# Minibinder against the Vibrio maritimus 2-aminoethylphosphonate uptake and metabolism regulator

The starting design was a 64-residue minibinder that laid a helix across the target and paired a strand with the edge of the target's sheet. The target sequence, possibly a single domain, came from the 2-aminoethylphosphonate uptake and metabolism regulator of Vibrio maritimus.

Target: MQYVKIKDAIVEQIESGMLAPRQKLPAERKLAGSFDTTRVTLREALSLLEAEGRIYREDRRGWFISPEPLRYDPTQTLNFTNMAISQNRQPRTELIAAKGILTTKQAAQLLELPPFSDIYRVDRVRYLEERPVVYVTNFIRTEKFPDLLDVDMLVRH

Starting design: MKEIEITEMTPEQLEALIDSAADKVLPKLPENYHRRKITQFFDKNGKAKVVVPGYDVIDIDLPF

Predicted complex (target, then binder):
Amino acid sequence: MQYVKIKDAIVEQIESGMLAPRQKLPAERKLAGSFDTTRVTLREALSLLEAEGRIYREDRRGWFISPEPLRYDPTQTLNFTNMAISQNRQPRTELIAAKGILTTKQAAQLLELPPFSDIYRVDRVRYLEERPVVYVTNFIRTEKFPDLLDVDMLVRH
Amino acid sequence: MKEIEITEMTPEQLEALIDSAADKVLPKLPENYHRRKITQFFDKNGKAKVVVPGYDVIDIDLPF
């Protein structure tokens, strides 16, 4: 499909360094002309790039190449926040929802729950430089879990 | 260790709990995970399963 080829071409330019992080892309009309394609086909390609986190839109300013992704070092045990800070990024996590629901089919299968069981769902979005980069959903059995913020132990040190 | 019903946790308590598992997942995530949807399933037996679209289910041990 033509829009996939356009997407792949832009990704290649990003990965080669021809398009730098935070660089502004040309206007859609110019890009469509450069790829000898329609604006509809180009928008499909841009939508895929946005969905993959490769580009982002600033209101009324057009499209920009996303900041460099976080690098995962498998030899280190850092959480998202500490990993982002260690790479000079600005992380933030937003809690979207935390609520009890009836289990989904997937949650029931993976957690071995009966149909119509209660389960706790937590939805969060993680940001880098105020741009969403990860959507995280947790399904948690409706049970007791440790309070990891119990400061009794931390205060004593 | 003090235990609390999951339904009674504050947002901060929830984030601490969930993030304690993040270190176990990070080495297995693809480096191009931007805008990916991550779903985790927490079991009471110190285990979790992590689903990332396009990848096999990842089994991890929880630190609690």

The binder's strand, R36 to D43, ran along target residues Y135 to R141. Its helix reached the target's V122, R124, R126 and Y72, while its N-terminal loop lay near the target's E143 to D147.

All structures here, and all gains, losses and neutral effects, were computed rather than measured. Each trial made one or two changes to the parent, the best design up to that point.

## 1. F42Y

The binder's F42 rested against the target's I140 and made backbone hydrogen bonds with F139 and R141. The predicted binding call for F42Y was a large loss, and the change was dropped. The variant could not be placed reliably on the target. Tyrosine adds only a hydroxyl, which may have lacked room or a polar partner here.

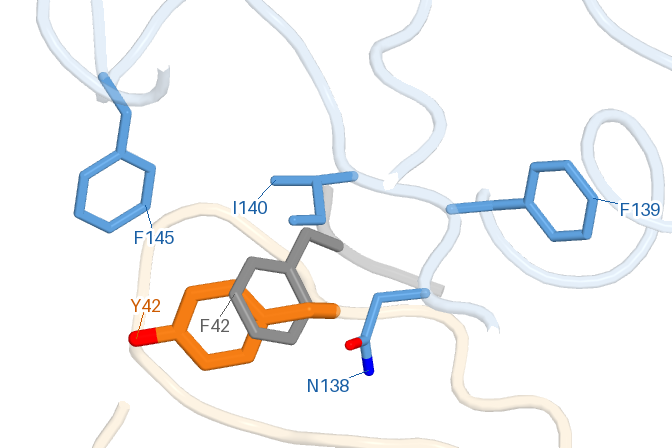
F42Y beside the target's N138, F139, I140 and F145, with the old side chain gray, the new one orange and target residues blue. These views use one predicted model apiece and draw its polar contacts as dashes; a bond that most other predictions lack is treated as absent in the text.

## 2. A22P

A22, in the binder's helix, only grazed the target's N79. When introduced into this binder, A22P was predicted to impair binding severely, and it was discarded. No dependable complex emerged. Proline lacks the amide hydrogen that a helix needs, so it probably distorted the binder's own backbone.

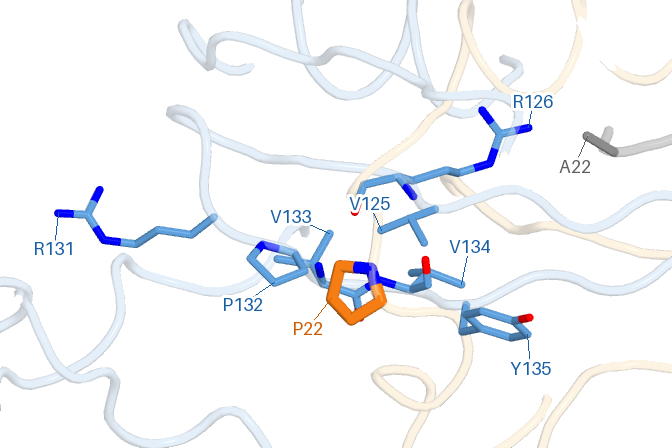
A22P laid onto the parent's pose, with target residues including R126, V133 and V134.

## 3. R35K

R35, in the loop before the binder's strand, touched the target's A51. Per the model, binding after R35K moved sharply downward, so the parent stayed. The lysine made a backbone hydrogen bond with the target's V133, while the binder's Q13, K44 and F64 lost packing against D147, R141 and F145, respectively. These contacts did not readily explain such a large cost for a change that kept the charge.

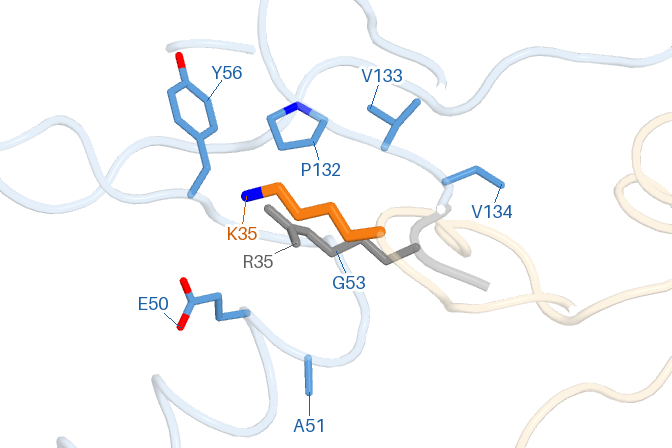
R35K with target residues including A51, G53, P132 and V133.

## 4. P30F

P30, in the loop after the binder's helix, had no lasting contact with the target. All told, the P30F variant was predicted to bind far more weakly and was set aside. Its position on the target was uncertain. With no direct contact to lose, one possibility is that proline's rigidity had helped shape the link between helix and strand.

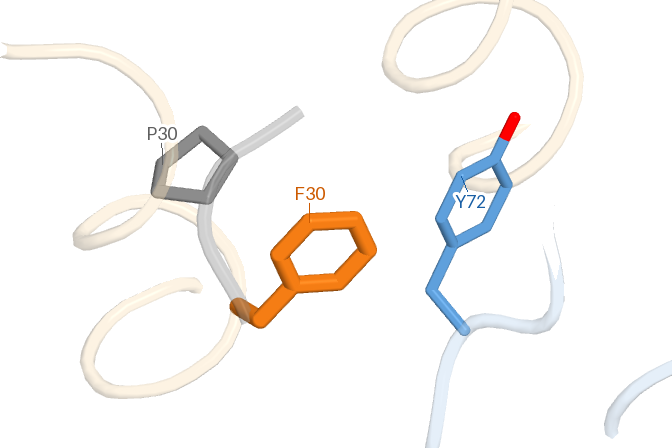
P30F and the target's Y72.

## 5. D19N

The binder's D19 formed salt bridges with the target's R124 and R126. The computed binding call for D19N was a large loss, and the aspartate stayed. The variant had no trustworthy binding geometry. Asparagine has nearly the same shape but no charge, which suggests that the arginine pair needed an acidic partner.

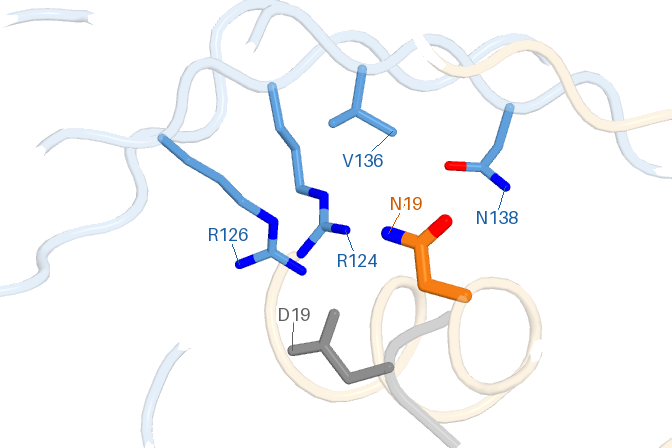
D19N laid onto the parent's pose, with the target's R124, R126, V136 and N138.

## 6. Q13E+I38T

The binder's Q13 hydrogen-bonded to the target's D147 and touched L149. Its I38 lay against V134, with backbone bonds to Y135 and T137. Introduced together, Q13E+I38T greatly impaired predicted binding, and neither was kept. No reliable arrangement was found. Glutamate could have repelled D147, and threonine could have weakened nonpolar packing, but the two effects were not separated.

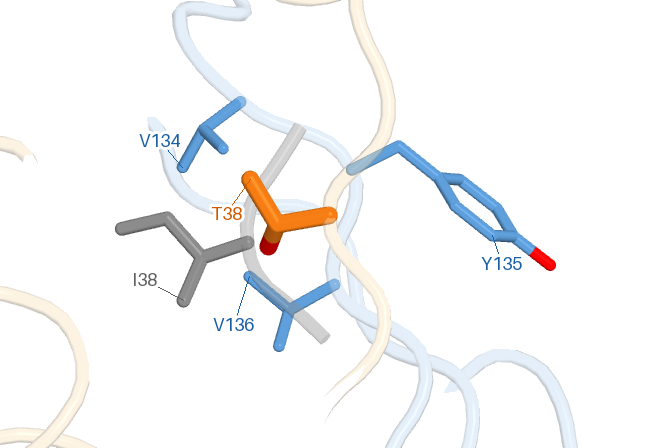
I38T with the target's V134, Y135 and V136.

## 7. I18M

I18, on the binder's helix, sat against the target's V122, R124, N138 and I140. Per the model, binding after I18M moved upward, and this variant became the parent.

Methionine kept V122, R124 and N138 as neighbours, and the binder shifted. Its L26 and R36 gained contact with the target's V134, and its Q40 with V136, while its N-terminal tip lost contacts with F145 to D147. The flexible, unbranched side chain may have let the helix and strand settle more closely onto the sheet.

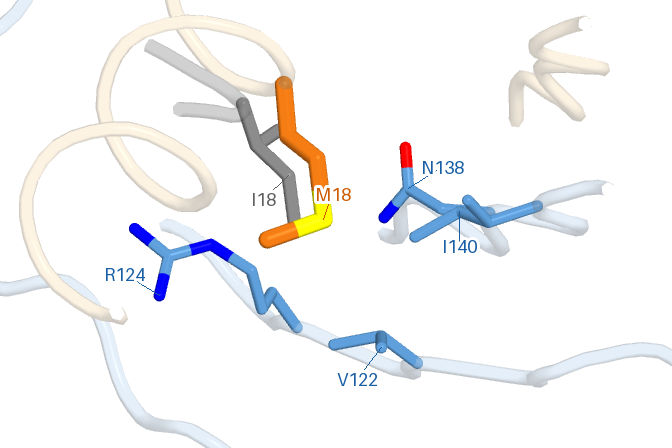
I18M with the target's V122, R124, N138 and I140.

## 8. A22P

In the new parent, the binder's A22 lightly brushed the target's R126. All told, the A22P variant was expected to bind much more weakly and was not kept. As in trial 2, it could not be positioned with confidence, consistent with proline disrupting the helix in either parent.

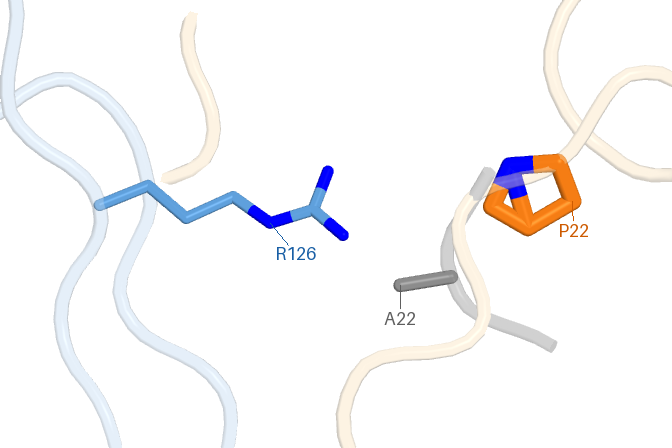
A22P laid onto the parent's pose, beside the target's R126.

## 9. F42Y

The binder's F42 now touched the target's N138 as well as I140, and retained its backbone bonds to F139 and R141. The predicted binding call for F42Y was a large loss, so phenylalanine stayed. Again no reliable complex formed, suggesting that the shift had not made this site any more welcoming to a hydroxyl.

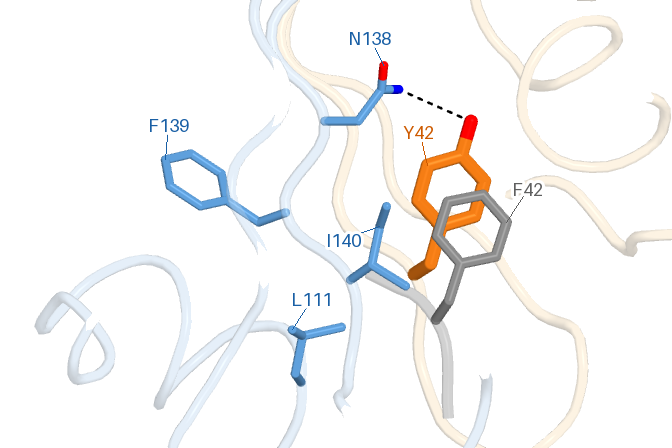
F42Y with the target's L111, N138, F139 and I140.

## 10. E15D+P27A

In the binder's helix, E15 formed a salt bridge with the target's R124, and P27 leaned on Y72. When introduced into this binder, E15D+P27A improved predicted binding, and both changes were carried forward.

D15 preserved the salt bridge, and A27 touched the target's L78 as well as Y72. In the binder's loop, H34 gained contact with the target's R54, and R35 with E52 and G53. The shorter acid may have held the bridge more firmly, or removing proline may have relaxed the helix. Neither change was tested alone.

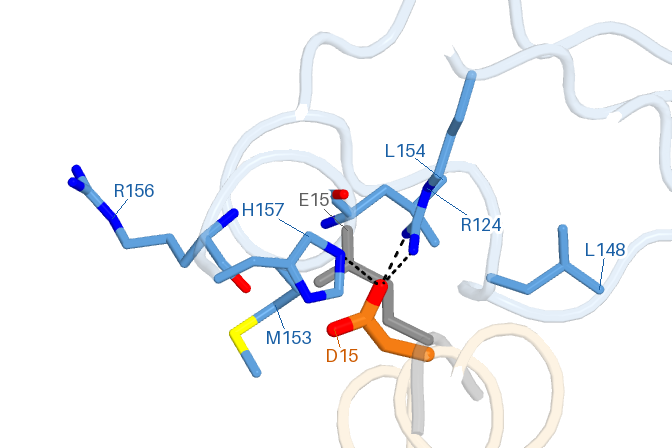
E15D with target residues including R124, L148 and M153.

## 11. T7D+Q40L

The binder's T7 made only glancing contact with the target's T142. Its Q40 touched V136, hydrogen-bonded to N138 and paired with the backbone at T137 and F139. Per the model, binding after T7D+Q40L moved neither clearly up nor down, and the parent stayed.

D7 gained hydrogen bonds to the target's T142, E143 and K144, but sat near the like charge of E143. L40 kept only the backbone pairing. Gains and losses may have cancelled, or both may have been small.

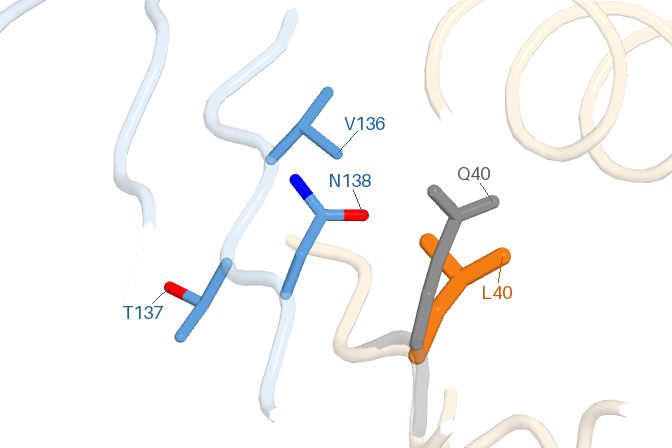
Q40L with the target's V136, T137 and N138.

## 12. N32H

N32, in the binder's loop, just reached the target's P69. All told, the N32H variant was predicted to bind about as well as the parent and was not adopted. Histidine met the target's G53 and R54, while the binder's H34 lost R54 and its R35 lost packing against E52. The loop seemed to exchange one set of contacts for another.

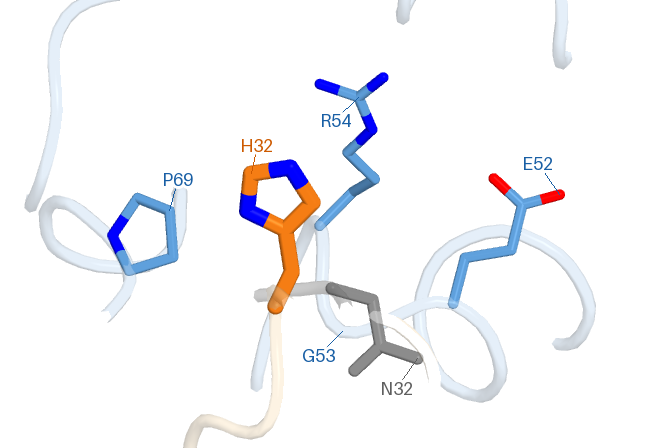
N32H with the target's E52, G53, R54 and P69.

## 13. T7D

The binder's T7, with its faint contact to the target's T142, was here changed alone. The computed binding call for T7D was essentially no change, and threonine stayed. Aspartate again hydrogen-bonded to the target's T142, E143 and K144, perhaps gaining little over the bonds it could make with water. Read with trial 11, this suggested that Q40L had also been roughly neutral.

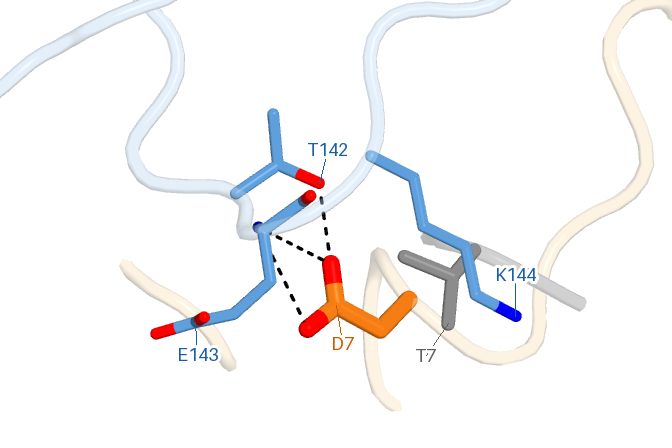
T7D with the target's T142, E143 and K144.

## 14. A27F

The binder's A27 nestled against the target's Y72 and L78. When introduced into this binder, A27F was predicted to impair binding heavily, and it was dropped. The variant had no dependable placement. Proline and alanine had both fitted here, so the aromatic ring was probably too bulky.

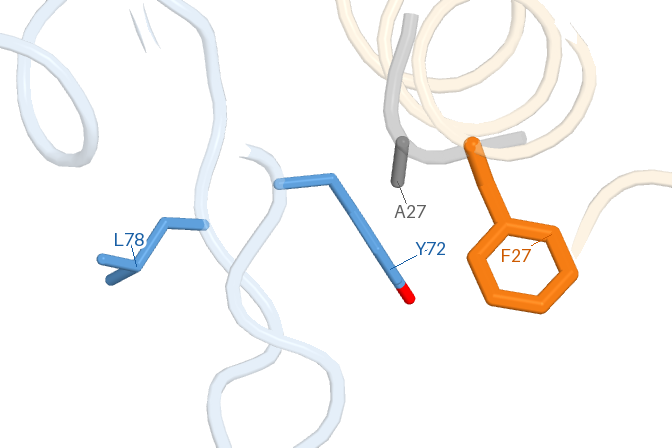
A27F with the target's Y72 and L78.

## 15. D23V

The binder's D23 touched the target's L78 and N79, hydrogen-bonded to the backbone of F80 and formed a salt bridge with R126. Per the model, binding after D23V moved steeply downward, and the parent stayed.

Valine touched the target's Y72 and M83 instead, and the binder shifted. Its D19 lost a backbone hydrogen bond to R126, L26 left Y72 and A27 left L78. Nonpolar contact apparently could not replace a carboxylate that tied two parts of the target together.

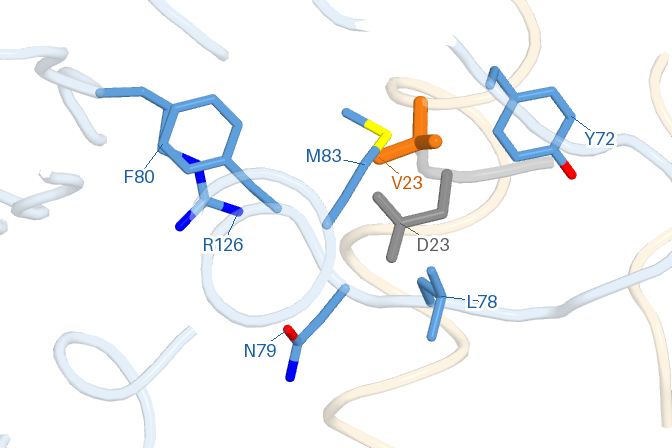
D23V with the target's Y72, L78, N79, F80, M83 and R126.

## 16. A22M+F42R

The binder's A22 grazed the target's R126, while its F42 lay against N138 and I140 within the paired strand. All told, the A22M+F42R variant was expected to bind far more weakly, and both changes were discarded. Its placement was unreliable. A charge at the largely nonpolar F42 site was a plausible cause, given the tyrosine results, but crowding by methionine could not be excluded.

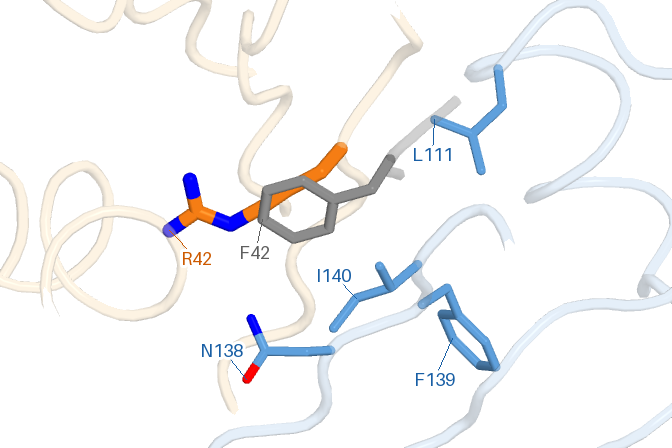
F42R with the target's L111, N138, F139 and I140.

## 17. D23N+D43N

The binder's D23 linked the target's R126 to the loop leading into F80, whereas its D43 scarcely reached L111 and R141. The predicted binding call for D23N+D43N was a loss, and neither was kept.

N23 hydrogen-bonded to the backbone of the target's L78 and touched Y72 and M83, but lacked the R126 salt bridge and the F80 bond. N43 rested on L111. As with valine, the missing charge at 23 was a likely contributor, although D43N was not tested separately.

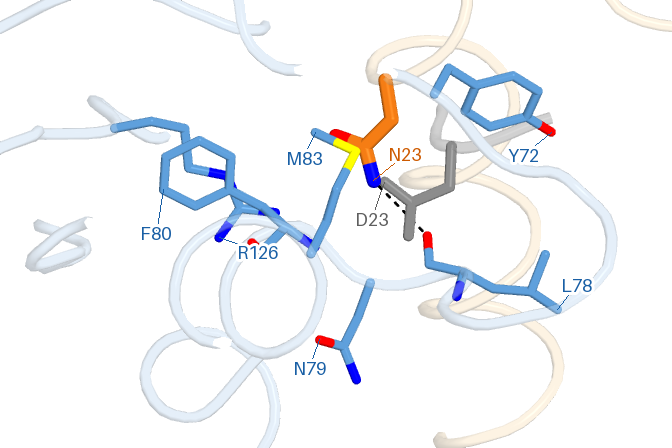
D23N with the target's Y72, L78, N79, F80, M83 and R126.

## 18. A16E

A16, on the binder's helix, had no persistent target contact in this parent. When introduced into this binder, A16E had little or no effect on predicted binding, and alanine stayed. Glutamate found no regular partner either, probably because it faced solvent.

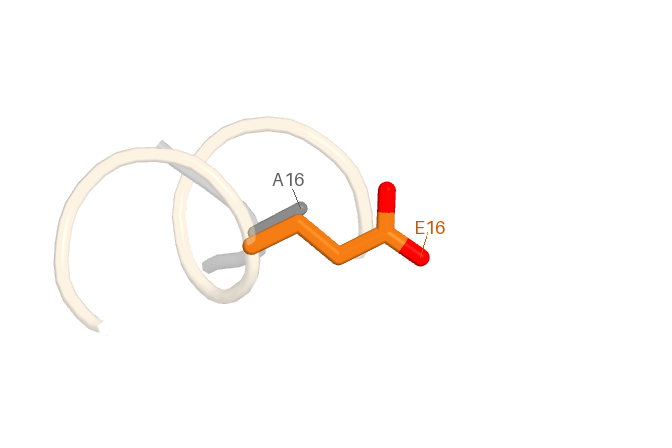
A16E, with no target residue close enough to be drawn.

## 19. E12D+R35Q

The binder's E12 made no regular target contact. Its R35 hydrogen-bonded to the backbone of the target's E52 and P132 and also touched G53, V133 and Y135. Per the model, binding after E12D+R35Q stayed about level, so the parent was retained.

D12 remained clear of the target, and Q35 kept only V133 and Y135. Arginine's additional contacts therefore seemed dispensable in this variant. The contacts did not explain why lysine had fared so much worse in the earlier parent.

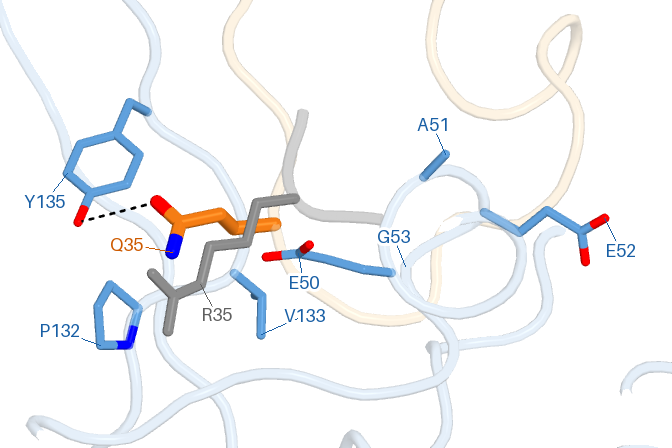
R35Q with target residues including E52, G53, P132, V133 and Y135.

## The resulting design

The best design came from trial 10 and carried E15D+I18M+P27A. Its predicted binding was far better than that of the start, and its interface was modelled with confidence.

Final design: MKEIEITEMTPEQLDALMDSAADKVLAKLPENYHRRKITQFFDKNGKAKVVVPGYDVIDIDLPF

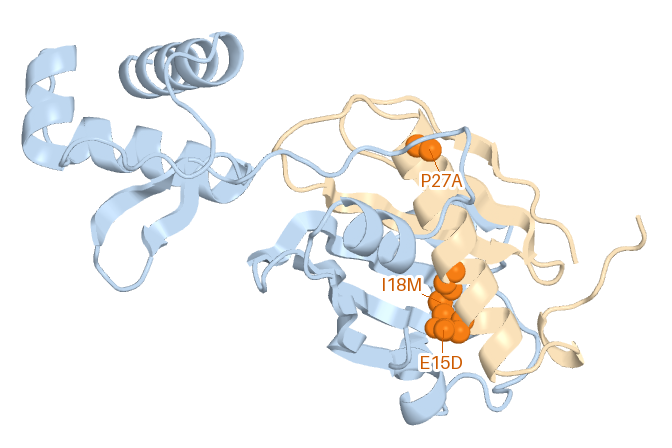
The whole final complex, with the target pale blue, the binder pale orange and side chains that differ from the start as orange spheres.

## What this target wants from a binder

The predictions favored a strand, binder residues 36 to 42, paired by its backbone with the target's V133 to R141. Nonpolar side chains lined it: I38 against V136, F42 against I140, and F41, never varied, against L110, L111 and F139. Phenylalanine was clearly preferred to tyrosine at 42.

On the binder's helix, the predictions favored acids at 15, 19 and 23, facing the target's R124 and R126, with the best evidence for aspartate at 19 and 23. They also favored methionine over isoleucine at 18, beside the target's V122 and N138, and a small residue at 27, beside Y72 and L78.

The changes to avoid were neutralizing the binder's D19 or D23, proline at 22, phenylalanine at 27 or 30 and, at least in the starting design, lysine at 35. The changes tried at binder positions 7, 12, 16 and 32 offered little predicted benefit, even where they added contacts.